# Substitutions in a nanobody directed at a threonyl-tRNA synthetase editing domain

The target is a bacterial threonyl-tRNA synthetase editing domain-containing protein.

Target sequence: MRLLIWHVEKFVCKITERGRSPIVEEFDDPVTAVENALLLLVSVEKADEADPAGVVRKAVDEIAAHAAQLKVDTVVVHPFAHLFGELSRPRTAVKVLDAVAEGLRAHGLTAIRTPFGWFNELEIKAKGHPLSRLARIITSDQA

Starting nanobody, numbered sequentially: EVQLVESGGGLVQAGGSLRLSCVASGITFRTFQMAWYRQPPGNERDWVATISKSLKFDADSVKGRFTVSRDNAKNTLYLQMNSLEPEDTATYYCWDKGRRIWGQGTLVTVSS

Predicted structure:
């Protein structure tokens, strides 16, 4: 799993068009908007298919620790395929994204998952402190 | 227990106005996204408007006529509906996106 972990002042995602994935999720509303949150830009990789639960557990632990350090209670799990990794199958990606969001909710965080398989407009205002932007590559021992 | 309770629905003539309220009960911090939806009779539930902490978005069908707002001290979400049309007839629901809970709905009927 490859992810960017950004502390944002603002994140807005507006769904625009159906993507080219064989999986395009139905959505509750076309807009996701958060303020003072962690934005998680997530690529689920082919290697993650070997042990999805292990990758999810490691990701959740790291993200929750970072949220606690920053005293942020809201996180956005956003599918983001443009992190140069070899992508997993879409079905695995959706399951992993859901498991990450659920794991973060189990830590007492408000986790919002944006819909998979859509084009969208993004507005991102990242904060400018030393811990505001992290990048991670997370692997399981089984991969 | 967190519950969402809508109120302010009723019968109104076309061109009229209504203000819907959605009160959250229980112990909560109010930093999450909320929305209004509507379900016209015999149709699917449609998105109407979304509010984050301070940002507001609305559907094209209601743009300029409906205004979403919130009062975090009262744990209350509002929908101000102006220039109502018969096509606005629906059950209106509030949605807490962060906690993934729906209200019970309040019926709005717009007569010609």
């Amino acid at each position: 799993m490859r992810l960017l972990i950004w502390h944002v002042e603002k994140f807005v995602c507006k769904i625009t068009e159906r993507g080219r994935s064989p999986i395009v999720e139905e959505f509750d509303d076309p807009v996701t908007a958060v303020e003072n949150a962690l934005l998680l830009l997530v690529s689920v990789e082919k290697a993650d298919e070997a042990d999805p639960a292990g990758v999810v557990r490691k990701a959740v632990d790291e993200i929750a620790a970072h949220a606690a350090q920053l005293k942020v209670d809201t996180v956005v799990v956003h599918p983001f395929a443009h992190l140069f990794g070899e992508l997993s199958r879409p079905r695995t990606a959706v399951k992993v994204l859901d498991a990450v969001a659920e794991g973060l909710r189990a830590h007492g965080l408000t986790a919002i998952r944006t819909p998979f398989g859509w084009f969208n407009e993004l507005e991102i205002k990242a904060k400018g402190h030393p811990l505001s932007r992290l990048a991670r590559i997370i692997t399981s021992d089984q991969a | 227990e967190v519950q969402l309770v809508e109120s302010g629905g009723g019968l109104v003539q076309a061109g009229g106005s209504l203000r819907l309220s959605c009160v959250a009960s229980g112990i909560t911090f109010r930093t999450f996204q909320m929305a209004w939806y509507r379900q016209p009779p015999g149709n699917e539930r449609d998105w109407v408007a979304t509010i984050s902490k301070s940002l507001k978005f609305d559907a094209d069908s209601v743009k300029g006529r409906f205004t979403v707002s919130r009062d975090n001290a009262k744990n209350t979400l509002y929908l101000q509906m102006n220039s109502l049309e018969p096509e606005d007839t629906a059950t209106y629901y509030c949605w807490d996106k962060g906690r993934r809970i729906w209200g019970q709905g309040t019926l709005v009927t717009v007569s010609s």

All structures and outcomes are computed predictions, and binding has not been measured.

## S52->H/K97->L

S52->H/K97->L ranks far lower than the starting design. Originally, S52 in CDR2 hydrogen-bonds to target E35, and K97 in CDR3 forms a salt bridge with target D29. The variant cannot be placed reliably, perhaps because histidine is too bulky or because leucine cannot pair with an acid.

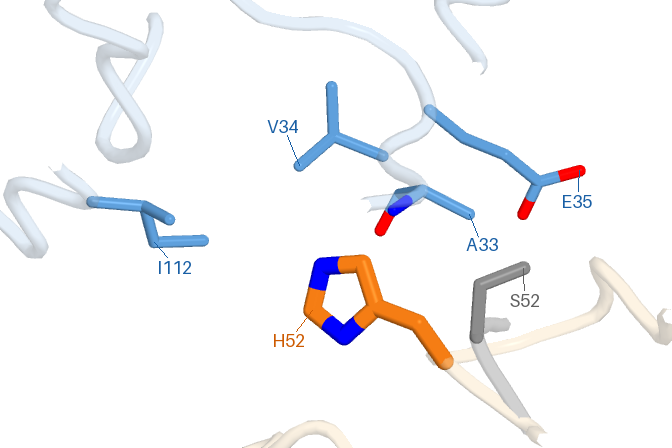
S52->H near target A33, V34, E35 and I112, with the old side chain gray, the new one orange and target residues blue. Here and below, any dashes link polar atoms that lie close in one sampled model; the text follows the consensus of the predictions, so the two can differ.

## F32->Q/R99->N

F32->Q/R99->N brings a predicted gain and becomes the working design. In CDR1, phenylalanine makes no stable contact, whereas glutamine lies against target V34 and hydrogen-bonds to target T74 and the E35 backbone. CDR3 position 99 has no lasting contact either way, so the new bonds are a plausible, unisolated cause.

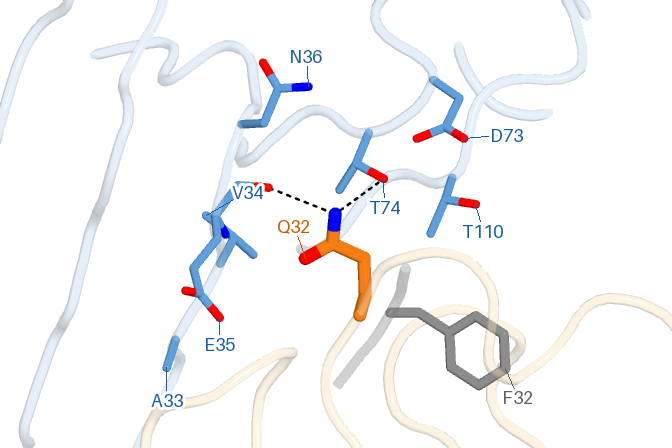
F32->Q near target V34, E35 and T74.

## S52->G/L55->V/R100->Q

S52->G/L55->V/R100->Q scores below the working design. Glycine lacks the hydroxyl that bonds to target E35, the shorter valine only grazes target K10 and A33, and glutamine gives up CDR3's salt bridge with target E102. Any of these could contribute.

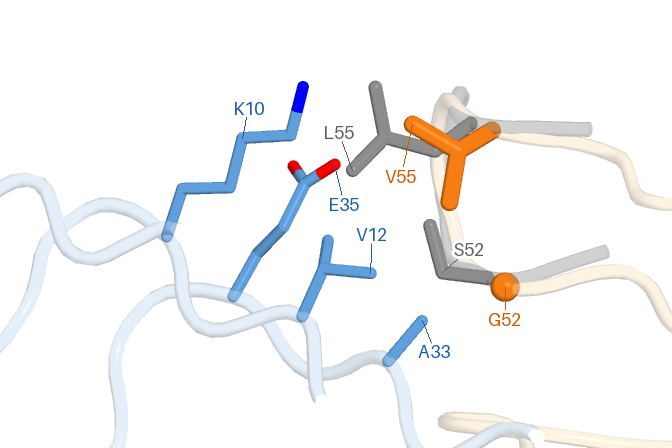
L55->V and S52->G near target K10, V12, A33 and E35.

## F57->L/K97->G/R100->P

F57->L/K97->G/R100->P is expected to be a weaker binder. F57 in CDR2 covers target V12, K14, V31 and A33, while leucine reaches only V12. Glycine and proline remove the CDR3 salt bridges with target D29 and E102, and may also reshape the loop.

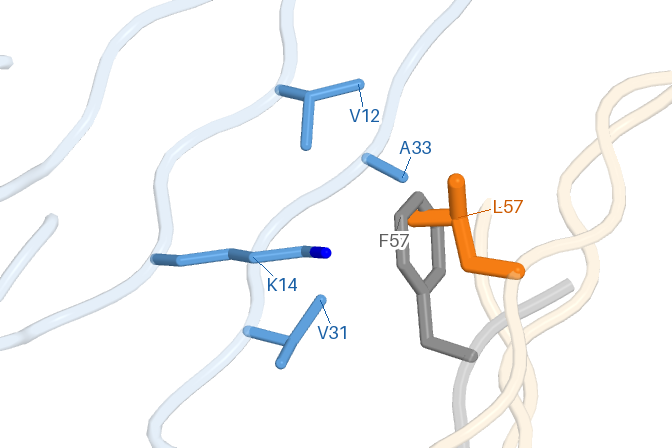
F57->L near target V12, K14, V31 and A33.

## K53->G/L55->I

The CDR2 pair K53->G/L55->I gives a predicted loss. Isoleucine extends its packing to target V12 and A33, but target E35 loses hydrogen bonds from binder S52 and the backbone at 53. Here the lost bonds may outweigh the added packing.

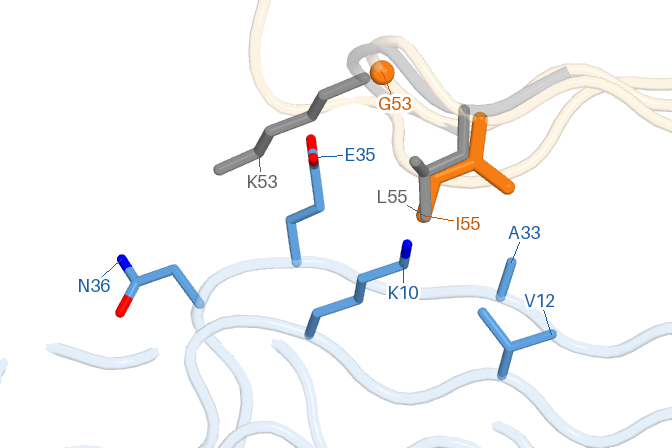
L55->I and K53->G near target K10, V12, A33 and E35.

## Q33->D/L55->G

Q33->D/L55->G scores far below the working design and yields no dependable complex. Q33 in CDR1 hydrogen-bonds to target D29 and the backbone of V31 and A33. Aspartate is shorter and may repel D29, while glycine has no side chain to rest on target K10 and E35.

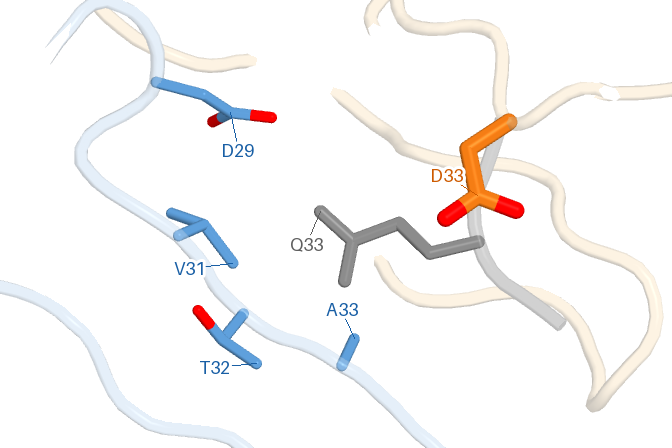
Q33->D near target D29, V31, T32 and A33.

## Q32->Y/K53->Y/L55->W

A large predicted loss follows Q32->Y/K53->Y/L55->W. Tryptophan covers more of the target strand, and Y53 bonds to the backbone of target E35. However, Y32 forfeits glutamine's hydrogen bonds, and binder K97 loses its salt bridge. Aromatic bulk appears to compensate poorly for these polar contacts.

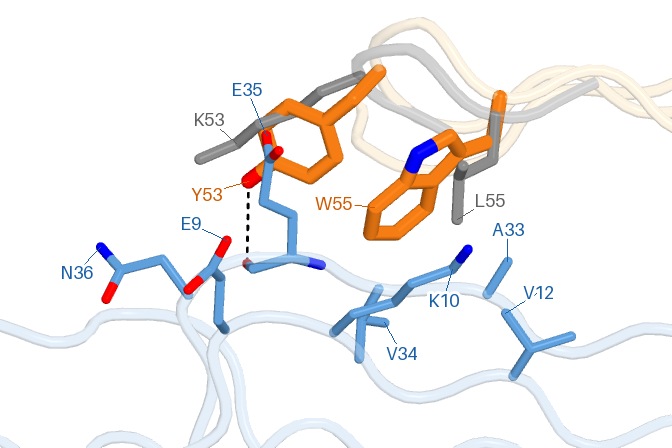
L55->W and K53->Y near target K10, A33, V34 and E35.

## Q33->N/G98->R/R100->Y

Q33->N/G98->R/R100->Y ranks much lower, and its placement is uncertain. Asparagine keeps the amide but may be too short to bridge target V31 and A33. In CDR3, arginine at 98 could crowd target T110 and I112, and tyrosine cannot form the salt bridge with target E102.

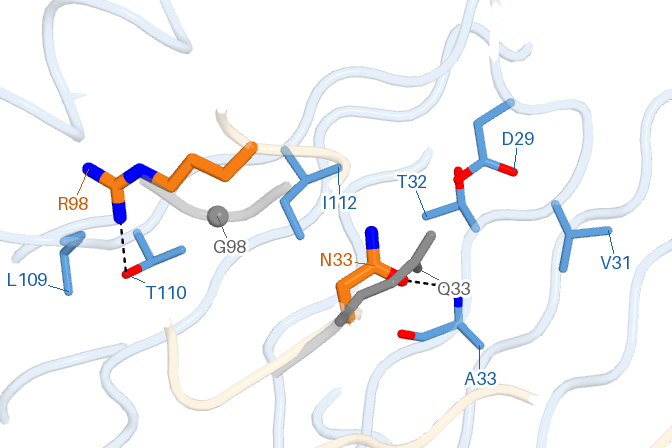
Q33->N and G98->R near target V31, A33, T110 and I112.

## R30->G/K56->L/F57->L

R30->G/K56->L/F57->L ranks higher and is carried forward. Neither position 30 in CDR1 nor 56 in CDR2 holds a stable contact, and L57 retains only target V12. Elsewhere, binder Y37 gains packing with target P30, W95 with target D29, and the L55 backbone bonds to target E35. The same shifts accompany the earlier L57 variant, so they do not explain the gain alone; keeping K97 and R100 may matter.

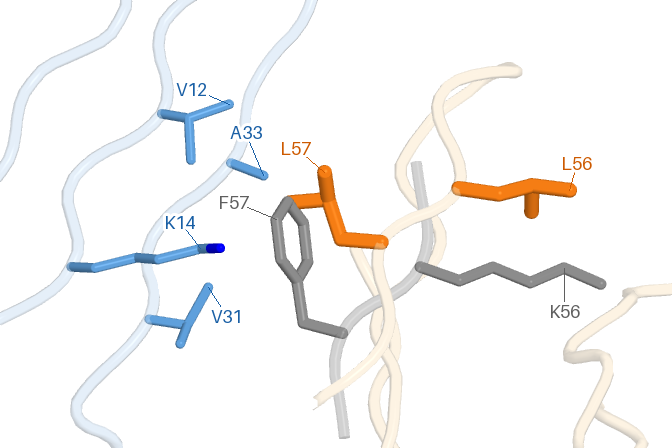
F57->L and K56->L with target V12, K14, V31 and A33.

## T31->Y/W95->R

T31->Y/W95->R is expected to be a much weaker binder than the new working design. Tyrosine preserves CDR1's hydrogen bond to target D73. In CDR3, arginine trades tryptophan's packing and hydrogen bond at target D29 for a salt bridge with D28, suggesting that charge pairing may not replace the indole's fit.

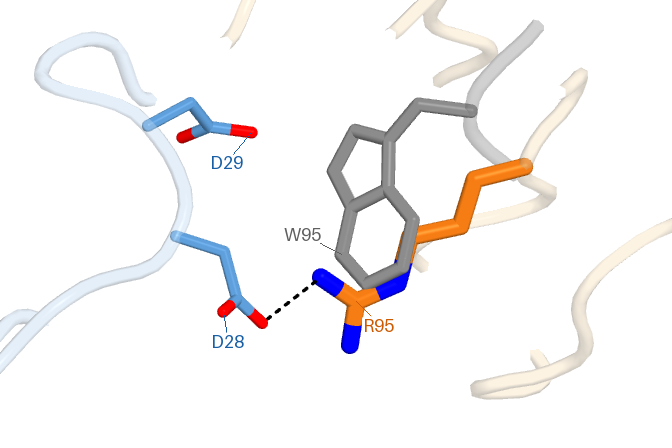
W95->R near target D28 and D29.

## L55->Y/K97->Q/R100->Q

With L55->Y/K97->Q/R100->Q, the predicted loss is large and no reliable arrangement emerges. Q100 removes a positive charge near target R105, but Q97 cannot form the salt bridge with target D29. Tyrosine may also fit poorly in leucine's place against target K10 and E35.

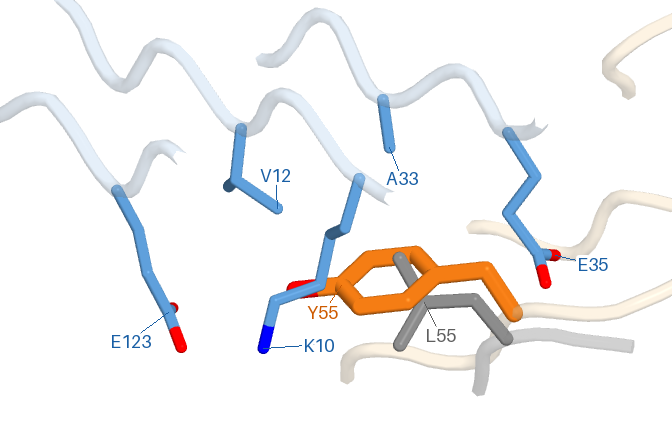
L55->Y near target K10, V12, A33 and E35, with the variant overlaid on the earlier design's pose.

## F29->L/K53->G/L55->I

F29->L/K53->G/L55->I scores above the working design and replaces it. Isoleucine lies across target K10, A33, V34 and E35. Binder Q33 and Y37 gain hydrogen bonds to target D29, although CDR2 loses bonds to target E35. The same CDR2 pair ranks lower earlier, so the reversal presumably reflects the intervening substitutions or L29 in CDR1, which itself makes no persistent contact.

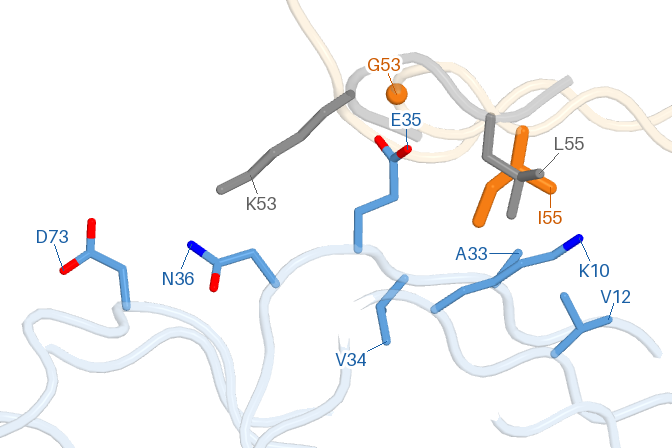
L55->I and K53->G near target K10, A33, V34 and E35.

## T50->N/S54->T/L57->I

T50->N/S54->T/L57->I, all in CDR2, ranks far lower. Local contacts do not explain this: T54 keeps the bonds to target E35, while N50 and I57 add contacts with target V31. The cost may be indirect, since binder Y37 and W95 lose their hydrogen bonds to target D29.

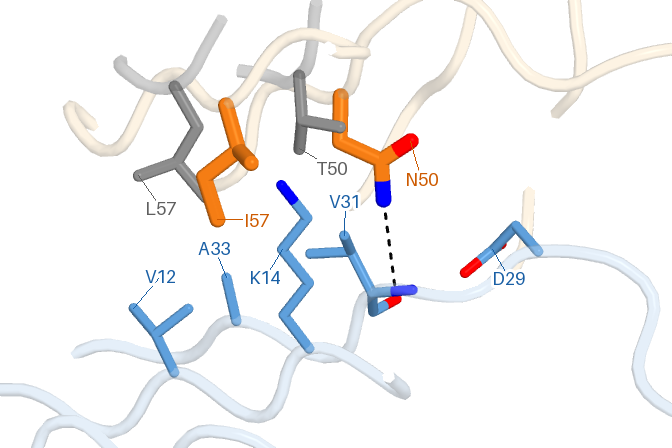
L57->I and T50->N near target V12, D29 and V31.

## Q33->M/S54->R/L57->R

Q33->M/S54->R/L57->R produces a large predicted loss. Methionine cannot reproduce glutamine's bonds to the target backbone, and R54 only brushes target E35. R57 finds a salt bridge with target D29, but the nanobody shifts and its framework residue Y37 loses hold of that aspartate.

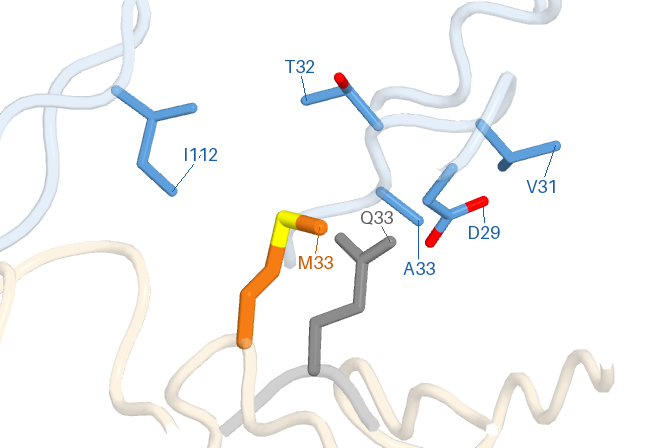
Q33->M near target D29, V31, T32, A33 and I112.

## G53->K/I55->D

G53->K/I55->D scores far below the working design. Aspartate replaces a hydrophobic side chain with a negative charge beside target E35, probably repelling it. Although K53 pairs with target D73, the nanobody moves, and its Q33 loses bonds to target D29 and V31.

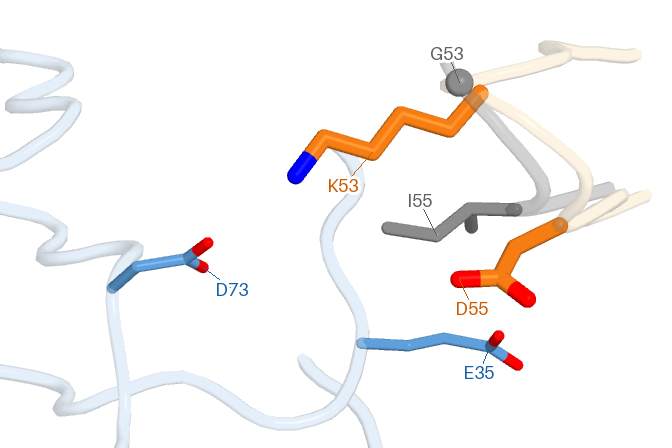
I55->D and G53->K near target E35 and D73, with the old binder overlaid on the new pose.

## Q33->V/K97->I/R100->N

A much weaker binder is expected from Q33->V/K97->I/R100->N, whose position on the target is unresolved. Valine and isoleucine cannot supply the side-chain bonds to target D29 and the nearby backbone. Asparagine also lacks the charge with which R100 now pairs with target D28.

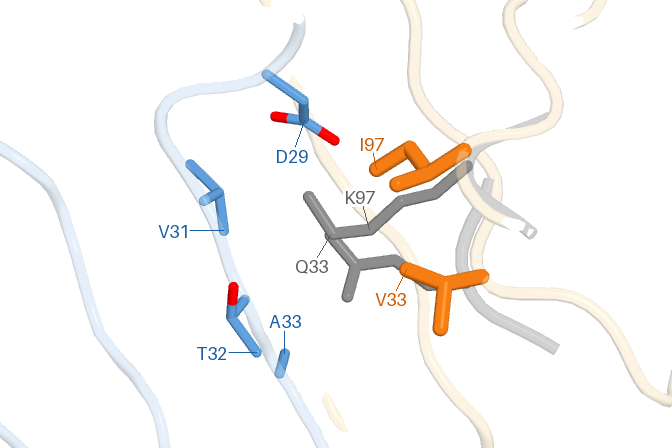
Q33->V and K97->I near target D29, V31, T32 and A33, with the variant overlaid on the earlier design's pose.

## S54->E/L57->A

S54->E/L57->A ranks much lower. Position 54 keeps its backbone bond to target E35 but loses the side-chain bond, and alanine no longer reaches target V12. Both the missing hydroxyl and the reduced packing could be responsible.

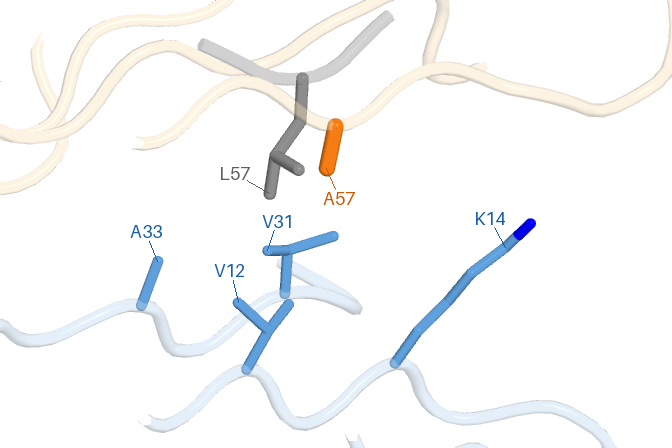
L57->A near target V12, K14, V31 and A33.

## The final design and what the predictions favor

The best design carries F29->L/R30->G/F32->Q/K53->G/L55->I/K56->L/F57->L/R99->N. It ranks far higher than the start, and its interface is predicted with confidence.

Final sequence: EVQLVESGGGLVQAGGSLRLSCVASGITLGTQQMAWYRQPPGNERDWVATISGSILLDADSVKGRFTVSRDNAKNTLYLQMNSLEPEDTATYYCWDKGNRIWGQGTLVTVSS

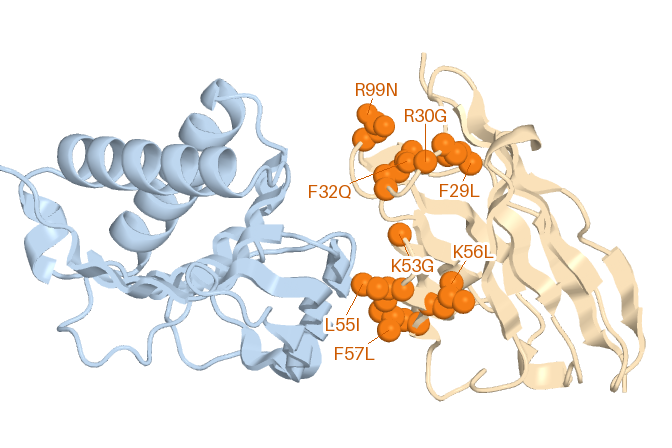
The final complex, with the target pale blue, the binder pale orange and side chains that differ from the start as orange spheres.

The predictions favor a binder that hydrogen-bonds along the target strand from V31 to E35 and complements the acidic loop at D28 and D29. Because substitutions always come in groups, preferences at single positions remain inferences.

Along the strand, the binder is best served by glutamine at 33 to reach the backbone, glutamine rather than an aromatic at 32, and small hydroxyls at S52 and S54, facing target A33 and E35. At the loop, the favored binder residues are Y37 and W95, which both pack and donate hydrogen bonds, and the positively charged K97 and R100. Hydrophobic packing comes from binder W47 and T50 on target V31, isoleucine or leucine at 55, and leucine at 57 against target V12.

The predictions disfavor shortening Q33 or removing its amide, neutralizing K97, placing acids at 54 or 55 beside target E35, and making position 55 very small or aromatic. Even conservative substitutions that add local contacts can rank far lower when bonds to target D29 disappear.